# Mutating a minibinder against a Ramlibacter DUF2844 protein

The surface covered by the binder combined short helices, strand segments and loops, with hydrophobic side chains lying among charged ones. It belonged to a DUF2844 domain-containing protein from Ramlibacter.

Target sequence: MAASGSCWAALGEPAAALARVAGTTSVTAQTPAGARYTQLTRRLESGTEVREYADAAGTVFAVSWSGPFLPDLRALLGTHFAALEEHASGVGRASAVSIQRPEVAILSGGRMGAFQGRAWLPRQLPAGFDPRAVP

Starting minibinder: SGKYEEYAEKYLNSIKDEAYREYFADLVDEFVEKYGEEAADEFFDKYGDPKYPNDGPLYLTILIQQ

The predicted pose of the binder on its target:
């Protein structure tokens, strides 16, 4: 992906270029507290759906995915992919991913045919946004 | 004949859909190509437990993408 033509906006980065990608559905919504946000939805060639949530400033504060194959997690999580690397390199037993840090939260699970997951930046959530209540 | 091959085969035998079997087999091949057979043995010793059948694809993907 060339920087000027990137099809991806990573968690914490501006979503403007993603909104212009063919096949992206953009829906503006409000939280119960009246904070505005935009949901940007894409279906990958694999059939997996990816949803990115951008605040009023256009910054991606949350992402989710569901579908038969895992998406490119490094592209979606950007610098926060390091949290997954640390989790996967840990010594204890690891089953589903459940990372709850002040700067990033990541949930990932499921199986082939039905993967699902989400990640968000707790400090950047719009007021009233519930990252576990959205698709 | 590594330990990982036994675990991977058990997982593949549980997958009915050809596309998903190919997907998993490709993940294993890519991991072995990147990290070697000894690393694959260690991976499946940790994550190849049949009680947790979903760990393989997720953690292989994470480690391949790093």
């Amino acid at each position: 992906m060339a920087a000027s033509g990137s099809c991806w906006a990573a968690l914490g980065e501006p979503a403007a270029a993603l909104a212009r990608v063919a096949g992206t559905t953009s829906v503006t919504a409000q939280t119960p507290a009246g904070a505005r946000y935009t949901q940007l939805t894409r279906r990958l060639e694999s059939g997996t759906e990816v949803r990115e949530y951008a605040d009023a400033a256009g910054t991606v504060f949350a992402v989710s995915w569901s579908g038969p194959f895992l998406p490119d997690l490094r592209a979606l999580l950007g610098t926060h992919f390091a949290a997954l690397e640390e989790h996967a390199s840990g010594v204890g037993r690891a089953s589903a991913v459940s990372i709850q840090r002040p700067e990033v939260a990541i949930l990932s699970g499921g199986r082939m045919g039905a993967f699902q997951g989400r990640a968000w930046l707790p400090r950047q959530l719009p007021a009233g946004f519930d990252p576990r209540a959205v698709p | 004949s590594g330990k990982y091959e036994e675990y991977a085969e058990k997982y593949l035998n549980s997958i009915k859909d050809e596309a998903y079997r190919e997907y998993f087999a490709d993940l294993v091949d890519e991991f072995v190509e990147k990290y070697g057979e000894e690393a694959a043995d260690e991976f499946f010793d940790k994550y190849g437990d049949p009680k947790y059948p979903n760990d393989g694809p997720l953690y292989l993907t994470i480690l391949i993408q790093q």

The binder had 66 residues and the target site ran from Pro68 to Phe115, so every residue numbered above 66 here is the target's. All structures and effects on binding came from structure prediction and were presumably reasonable guesses rather than measurements. Each step was compared with the parent sequence, meaning the best design up to that point. The first parent had no reliably predicted position on the target.

## Step 1: Tyr20Phe/Asp55Asn

Put simply, Tyr20Phe/Asp55Asn was predicted to make the binder stick less tightly. The mutations removed a hydroxyl from binder helix 2 and a negative charge from helix 4. Neither design could be placed with confidence, so contacts offered no explanation.

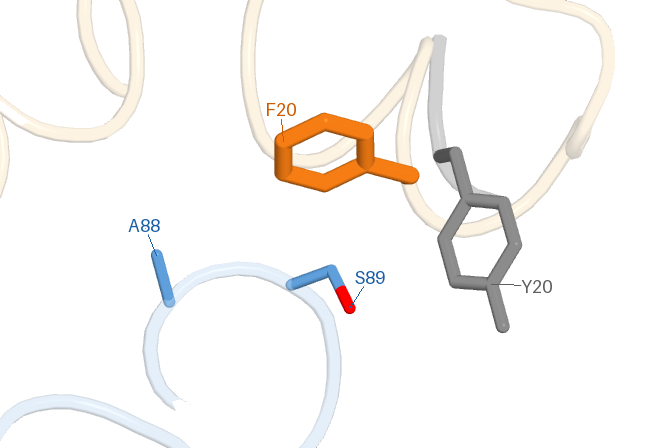
Tyr20Phe is shown with the old side chain in gray, the new one in orange and target Ala88 and Ser89 in blue. Only one of the repeated predictions is pictured each time, with dashes for its possible hydrogen bonds; only those that persist from model to model count as bonds in the text.

## Step 2: Tyr20Leu/Phe24Leu/Tyr47Glu/Asn54Ser

When Tyr20Leu/Phe24Leu/Tyr47Glu/Asn54Ser was applied, computed binding weakened. Aromatic rings disappeared from helix 2 and from loop position 47, and a helix 4 side chain was shortened. The binder's placement remained uncertain, as did the cause, and the starting design stayed the parent.

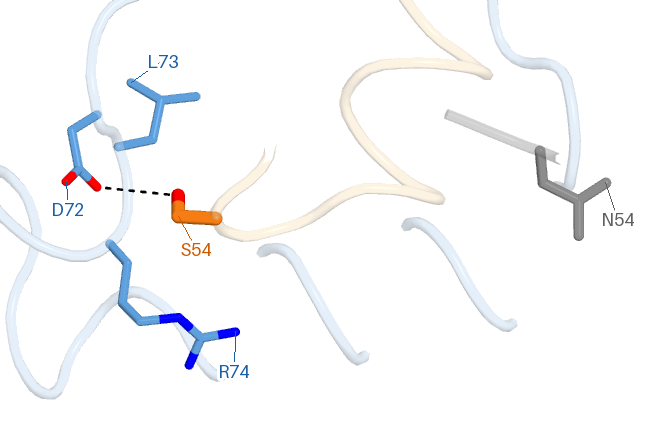
Asn54Ser is shown with target Asp72, Leu73 and Arg74.

## Step 3: Leu63Tyr

The Leu63Tyr variant's predicted engagement with the target intensified, and the binder now took up a defined position. Tyr63, in helix 4, rested against target Ala88 and hydrogen-bonded to its backbone. A leucine side chain cannot form that bond, so tyrosine plausibly helped by pairing a packing surface with a polar tip. This variant became the parent sequence.

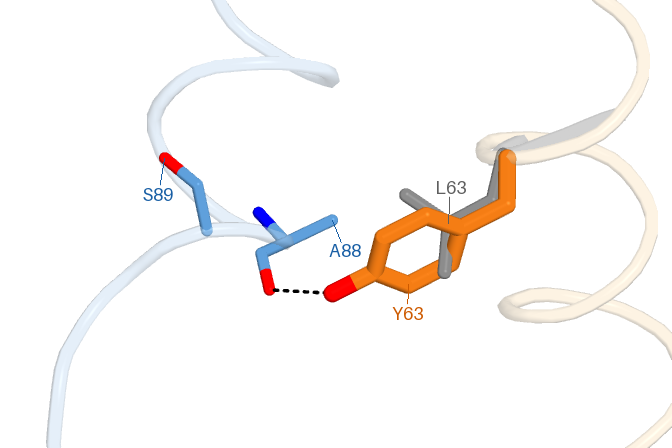
Leu63Tyr appears with target Ala88 and Ser89.

## Step 4: Tyr47His/Leu58Phe

With Tyr47His/Leu58Phe, the modelled association seemed to deteriorate. In the parent, Tyr47 hydrogen-bonded to the target's Ala88 backbone, while Leu58 in helix 4 met Leu70. The variant sat differently, with His47 against Leu70 and Phe58 against Phe81, Leu84 and Glu85. Either the lost bond or the bulkier ring at 58 might have prompted the move, and neither mutation was kept.

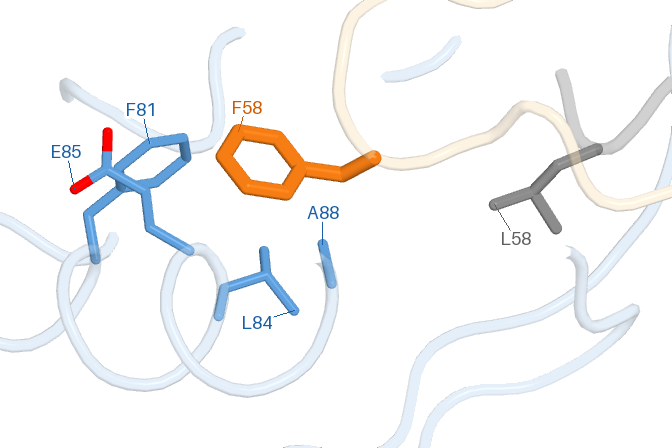
Leu58Phe is drawn with target Phe81, Leu84, Glu85 and Ala88.

## Step 5: Ile15Met/Tyr20Ala/Asn54Asp/Tyr63Phe

Modelling suggested that, upon Ile15Met/Tyr20Ala/Asn54Asp/Tyr63Phe, the binder lost much of its affinity, and no dependable complex emerged. Loop residue Ile15 had touched target Met112, Asn54 had touched Arg111, and Tyr20 had covered Pro68, Phe69, Met112 and Gly113. Alanine probably left that patch bare, and Phe63 lacked the hydroxyl for bonding to Ala88, but the effects could not be separated.

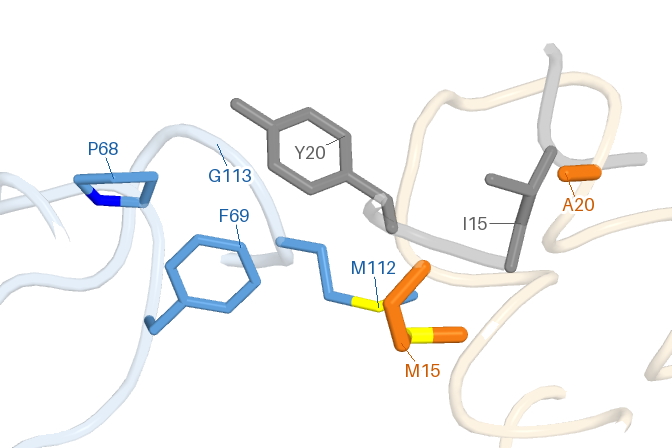
Tyr20Ala and Ile15Met appear with target Pro68, Phe69, Met112 and Gly113.

## Step 6: Ile15Ala/Tyr52Gly/Leu58Phe/Gln66Leu

In short, Ile15Ala/Tyr52Gly/Leu58Phe/Gln66Leu was expected to make the binder stick far less tightly, and its position became unclear. The original side chains had met target Met112, Arg93, Leu70 and Glu85, respectively. Alanine and glycine removed packing surface, phenylalanine added bulk, and leucine offered no polar group to Glu85. Any of these could have contributed.

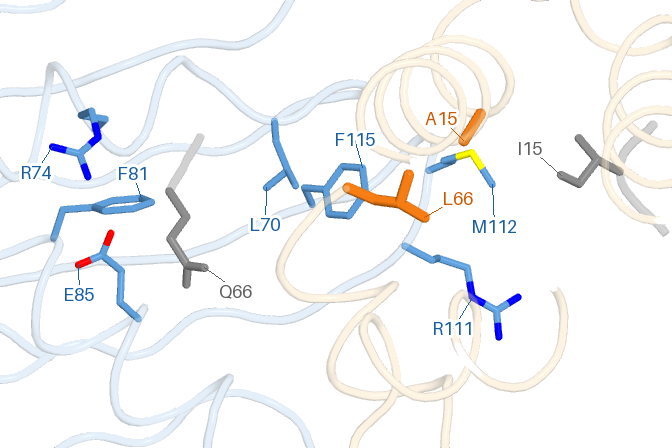
Gln66Leu and Ile15Ala are shown with target residues including Phe81, Glu85 and Met112.

## Step 7: Tyr23Met

When Tyr23Met was introduced, predicted binding weakened sharply. Tyr23, in helix 2, had lain against target Phe69 and Met112 while hydrogen-bonding to the Leu70 backbone. Methionine is hydrophobic but has neither a flat ring nor a hydroxyl. This mutation alone left the binder without a convincing placement, suggesting that Tyr23 acted as an anchor.

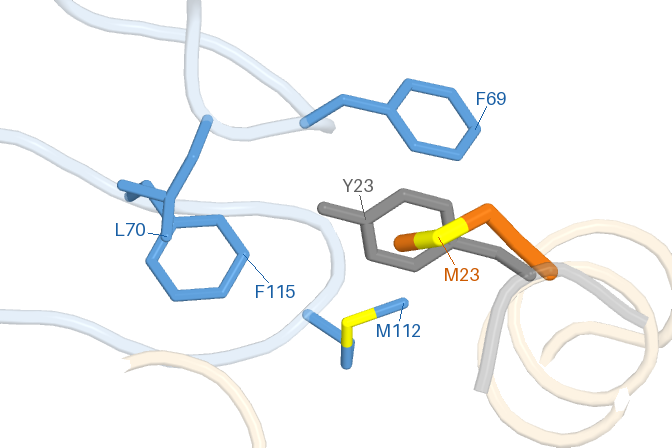
Tyr23Met is drawn with target Phe69, Leu70, Met112 and Phe115.

## Step 8: Tyr20His/Tyr23Phe

The Tyr20His/Tyr23Phe variant's computed engagement faded severely, with no clear binding arrangement. Both positions kept a ring, but Phe23 could not bond to the target's Leu70 backbone, and His20 offered a smaller, more polar face to Pro68, Phe69 and Met112. Aromatic character alone was apparently insufficient at one or both positions.

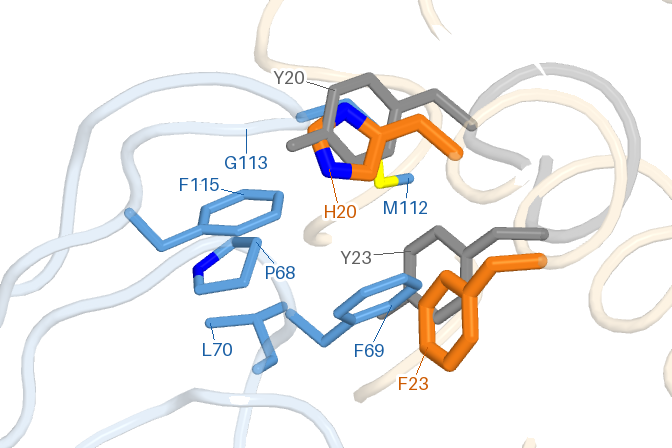
Tyr20His/Tyr23Phe appears with target residues including Pro68, Phe69, Leu70 and Met112.

## Step 9: Tyr20Arg/Tyr23Leu/Lys46Gln/Tyr59Lys

With Tyr20Arg/Tyr23Leu/Lys46Gln/Tyr59Lys, the predicted association deteriorated greatly, and the binder's location was unresolved. Lys46 in helix 3 had bonded to the target's Gly90 backbone. Tyr59 in helix 4 had bonded to His87 and leaned on His87 and Ala88. Replacing three interface tyrosines, two with flexible positive side chains, probably removed too much packing.

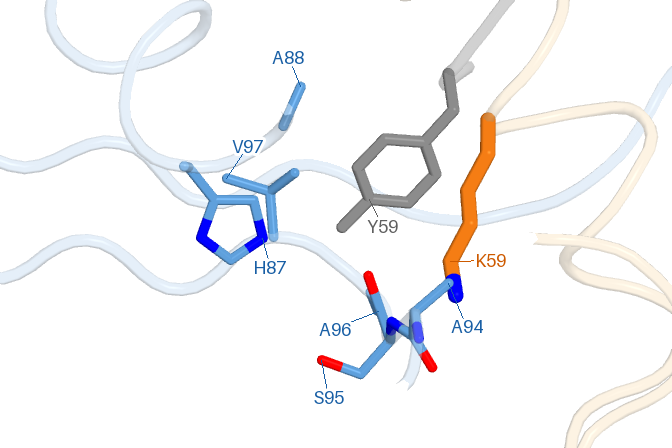
Tyr59Lys is shown with target residues including His87, Ala88, Ala94 and Val97.

## Step 10: Tyr52Ala/Asn54Ala

Modelling indicated that, upon Tyr52Ala/Asn54Ala, the binder roughly retained its affinity, although it sat differently. Ala52 only grazed target Arg93, where the tyrosine had rested, and Ala54 gave up the contact with Arg111. The two original side chains therefore seemed dispensable, but without a gain the parent sequence stayed as it was.

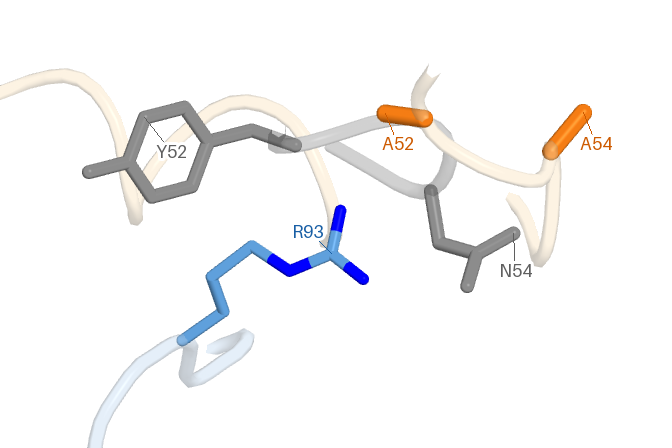
Tyr52Ala/Asn54Ala is drawn with target Arg93.

## Step 11: Tyr23Met/Lys46Ser

Put simply, Tyr23Met/Lys46Ser made the modelled binder stick far less tightly, with no trustworthy placement. Serine was probably too short to reach the target's Gly90 backbone as lysine had. However, replacing Tyr23 beside Phe69, Leu70 and Met112 had already been very costly alone, so this step revealed little about position 46.

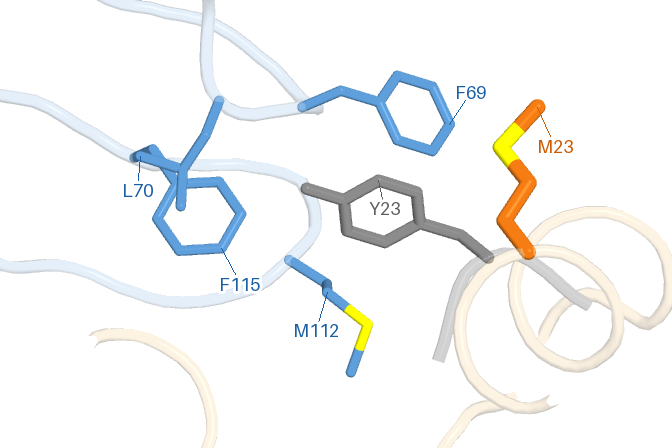
Tyr23Met appears with target Phe69, Leu70, Met112 and Phe115.

## Step 12: Glu30Gln/Asn54Glu

When Glu30Gln/Asn54Glu was applied, binding was predicted to strengthen. Position 30, in helix 2, made no lasting target contact in either form. Glu54 lay against target Arg111 as asparagine had, and its negative charge may have suited that neighbor, although no salt bridge appeared. Elsewhere, Lys46 gained contact with Gly92, and the Gln65 backbone lost a hydrogen bond to Arg74. Neither mutation could be credited alone, and both joined Leu63Tyr in the parent sequence.

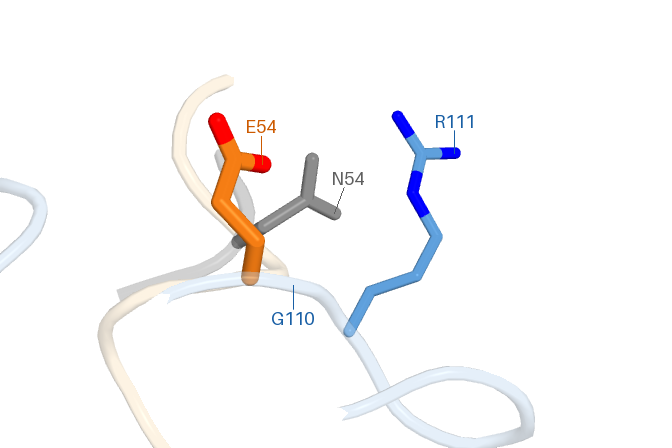
Asn54Glu is shown with target Gly110 and Arg111.

## Step 13: Lys46Ser/Tyr59Phe

The Lys46Ser/Tyr59Phe variant's predicted engagement faded. In the new parent, Lys46 bonded to the target backbone at Ala88 and Val91, whereas Ser46 merely brushed Arg93. Tyr59 had bonded to His87 and the Ser95 backbone and reached across to Val91 and Ala94, but Phe59 kept only the packing against His87 and Ala88. Binder Tyr47 and Leu58 also lost contacts, hinting that the missing hydrogen bonds had steadied a wider area.

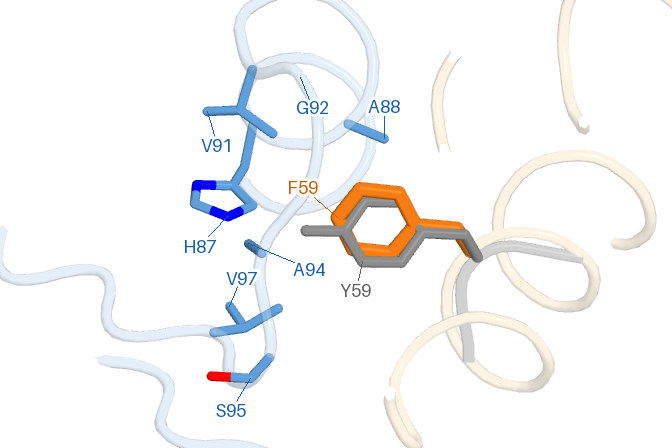
Tyr59Phe appears with target residues including His87, Ala88, Val91 and Ser95.

## Step 14: Tyr23Glu/Tyr47Phe/Tyr52Phe/Glu54Asn

With Tyr23Glu/Tyr47Phe/Tyr52Phe/Glu54Asn, the computed association seemed to worsen. The three tyrosines had hydrogen-bonded to the target's Leu70 backbone, Ala88 backbone and Arg93, respectively. The binder shifted, leaving Phe52 just skimming Asp72 and the other new residues without consistent partners. The missing hydroxyls, or a charge introduced opposite hydrophobic Phe69 and Met112, may have been responsible.

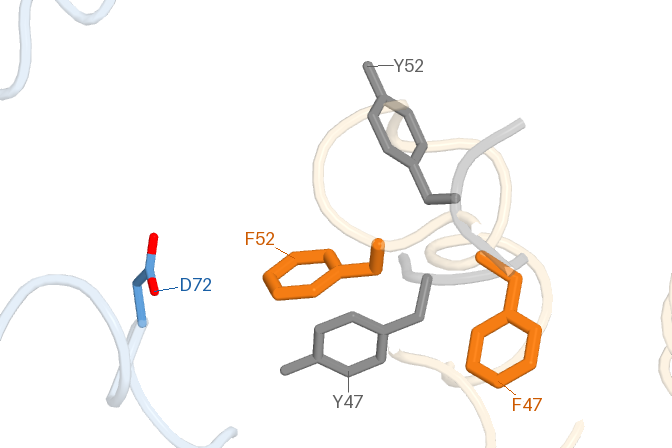
Tyr47Phe and Tyr52Phe are drawn with target Asp72.

## Step 15: Tyr59Gln

Modelling suggested that, upon Tyr59Gln, the binder lost a great deal of affinity. Glutamine touched only target Ala88 and reproduced none of the tyrosine's hydrogen bonds, while Lys46 and Tyr47 lost contacts along Val91 to Arg93. A new salt bridge from Asp55 to Arg93 and the restored bond from Gln65 to Arg74 did not compensate. Position 59 seemed to need tyrosine's breadth and reach as well as its polarity.

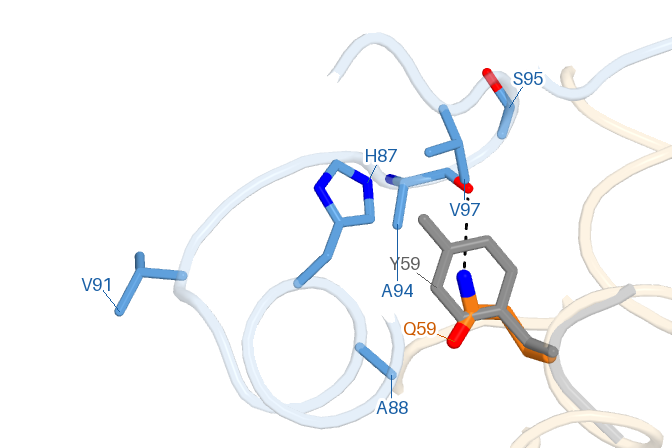
Tyr59Gln is shown with target residues including His87, Ala88, Ala94 and Ser95.

## Step 16: Gln66Phe

In short, Gln66Phe was predicted to make the binder stick much less tightly. The terminal glutamine had rested against target Phe81 and Glu85, and with phenylalanine there the complex was no longer well defined. A rigid, nonpolar ring may have fitted poorly beside Glu85, but these contacts did not explain so large a loss.

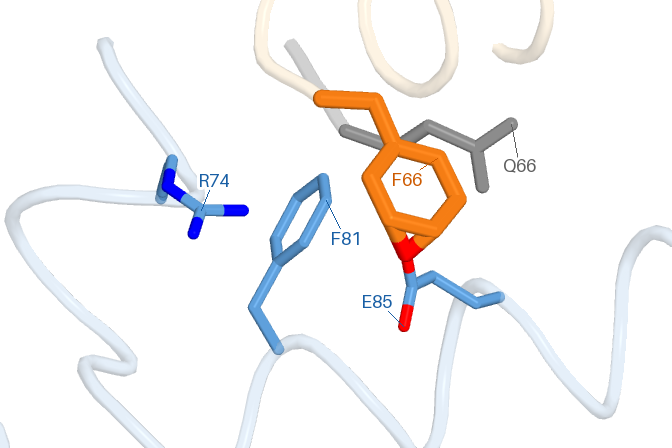
Gln66Phe appears with target Arg74, Phe81 and Glu85.

## Step 17: Tyr52Asp/Pro57Ala

When Tyr52Asp/Pro57Ala was applied, predicted binding strengthened greatly. Both positions actually lost contacts: Asp52 let go of target Arg93, and Ala57 kept Phe115 but not Met112. The gains came elsewhere, as Tyr23 reached Phe115, Pro53 reached Met112 and Glu54 reached Gly110.

Proline lacks the backbone amide hydrogen used in helical bonding, so alanine may have let helix 4 settle more favorably against the target. Asp52 could also have contributed, and both mutations entered the parent sequence.

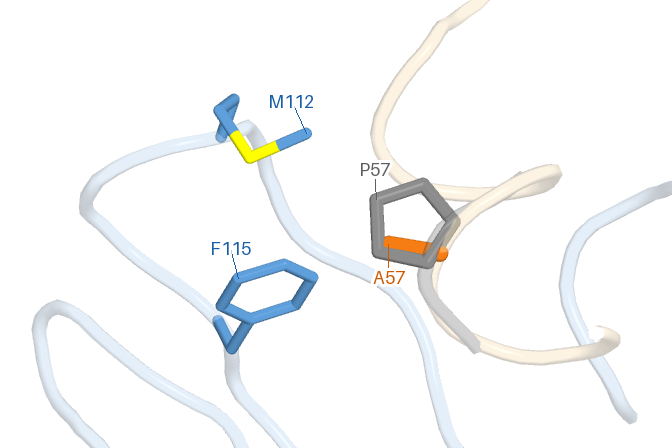
Pro57Ala is drawn with target Met112 and Phe115.

## Step 18: Asp17Glu/Asp45Glu/Tyr47Met/Asp55Ile

The Asp17Glu/Asp45Glu/Tyr47Met/Asp55Ile variant's modelled engagement intensified. Loop position 17 and helix 3 position 45 had no persistent target contact before or after. Ile55 kept contact with target Ala94 and Ser95 and exchanged aspartate's bond to the Ala96 backbone for packing against that residue. Met47 retained only Ala94, giving up Arg93 and the bond to Ala88.

Meanwhile, Tyr63 recovered its packing and hydrogen bond at Ala88, which had lapsed in the parent, and the main chains of Lys46 and target Ala94 formed a hydrogen bond. Tyr23 lost Met112, and Lys46 lost a bond to the Ser89 backbone. Nonpolar side chains plausibly suited this alanine-rich target loop, though no mutation was tested alone. All four were kept.

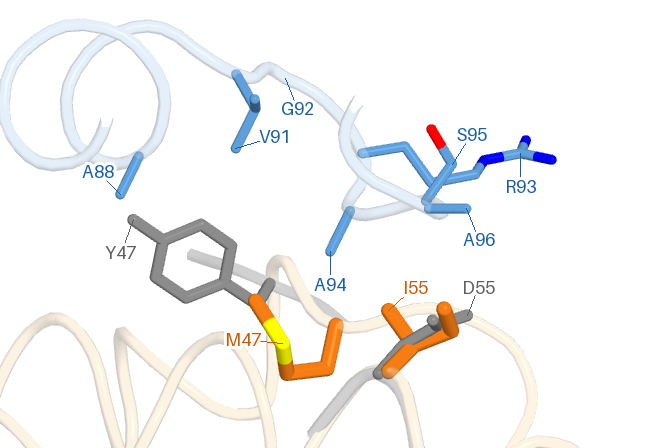
Asp55Ile and Tyr47Met are shown with target residues including Ala88, Arg93, Ala94, Ser95 and Ala96.

## The resulting design

The best design overall carried Asp17Glu/Glu30Gln/Asp45Glu/Tyr47Met/Tyr52Asp/Asn54Glu/Asp55Ile/Pro57Ala/Leu63Tyr. It was predicted to bind far better than the starting design, through a confidently modelled interface.

Final sequence: SGKYEEYAEKYLNSIKEEAYREYFADLVDQFVEKYGEEAADEFFEKMGDPKDPEIGALYLTIYIQQ

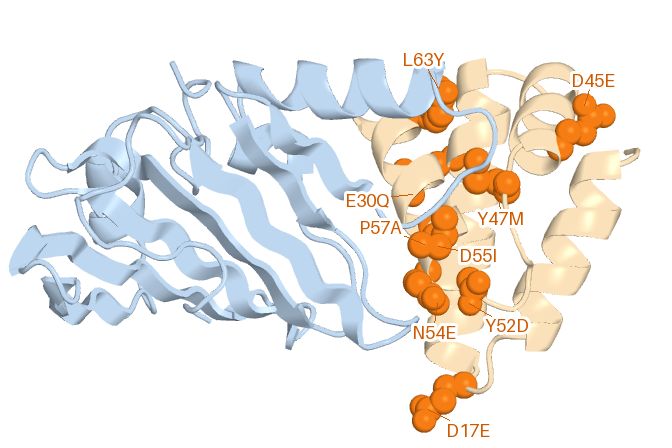
The final complex is shown with the target in pale blue, the binder in pale orange and the mutated side chains as orange spheres.

## What this target wants from a binder

The predictions favored tyrosines that combined packing with hydrogen bonding. Binder Tyr23 met target Phe69, Phe115 and the Leu70 backbone, Tyr59 bridged His87 and the Ser95 backbone, and Tyr63 engaged Ala88. Single mutations supported all three. Tyr20 covered Pro68, Phe69, Met112 and Gly113, and every variant replacing it fared worse, though always alongside other mutations.

Helix 4 carried most of the remaining interface, largely through nonpolar side chains: Pro53 on target Met112, Ile55 on Ala94 to Ala96, a small Ala57 on Phe115, Leu58 on Leu70, Val97 and Ser108, and Ile62 on Leu84. Loop residues Ile15 and Met47 added packing on Met112 and Ala94. Elsewhere the favored design used long polar side chains, with Lys46 at the Val91 backbone, Glu54 beside Arg111, Gln65 along Asp72 to Arg74, and Gln66 against Glu85.

The predictions argued against replacing the anchoring tyrosines or putting phenylalanine at 66. Less directly, they disfavored phenylalanine at 58, proline at 57 and a shorter side chain at 46. They did not require a direct target contact from position 52.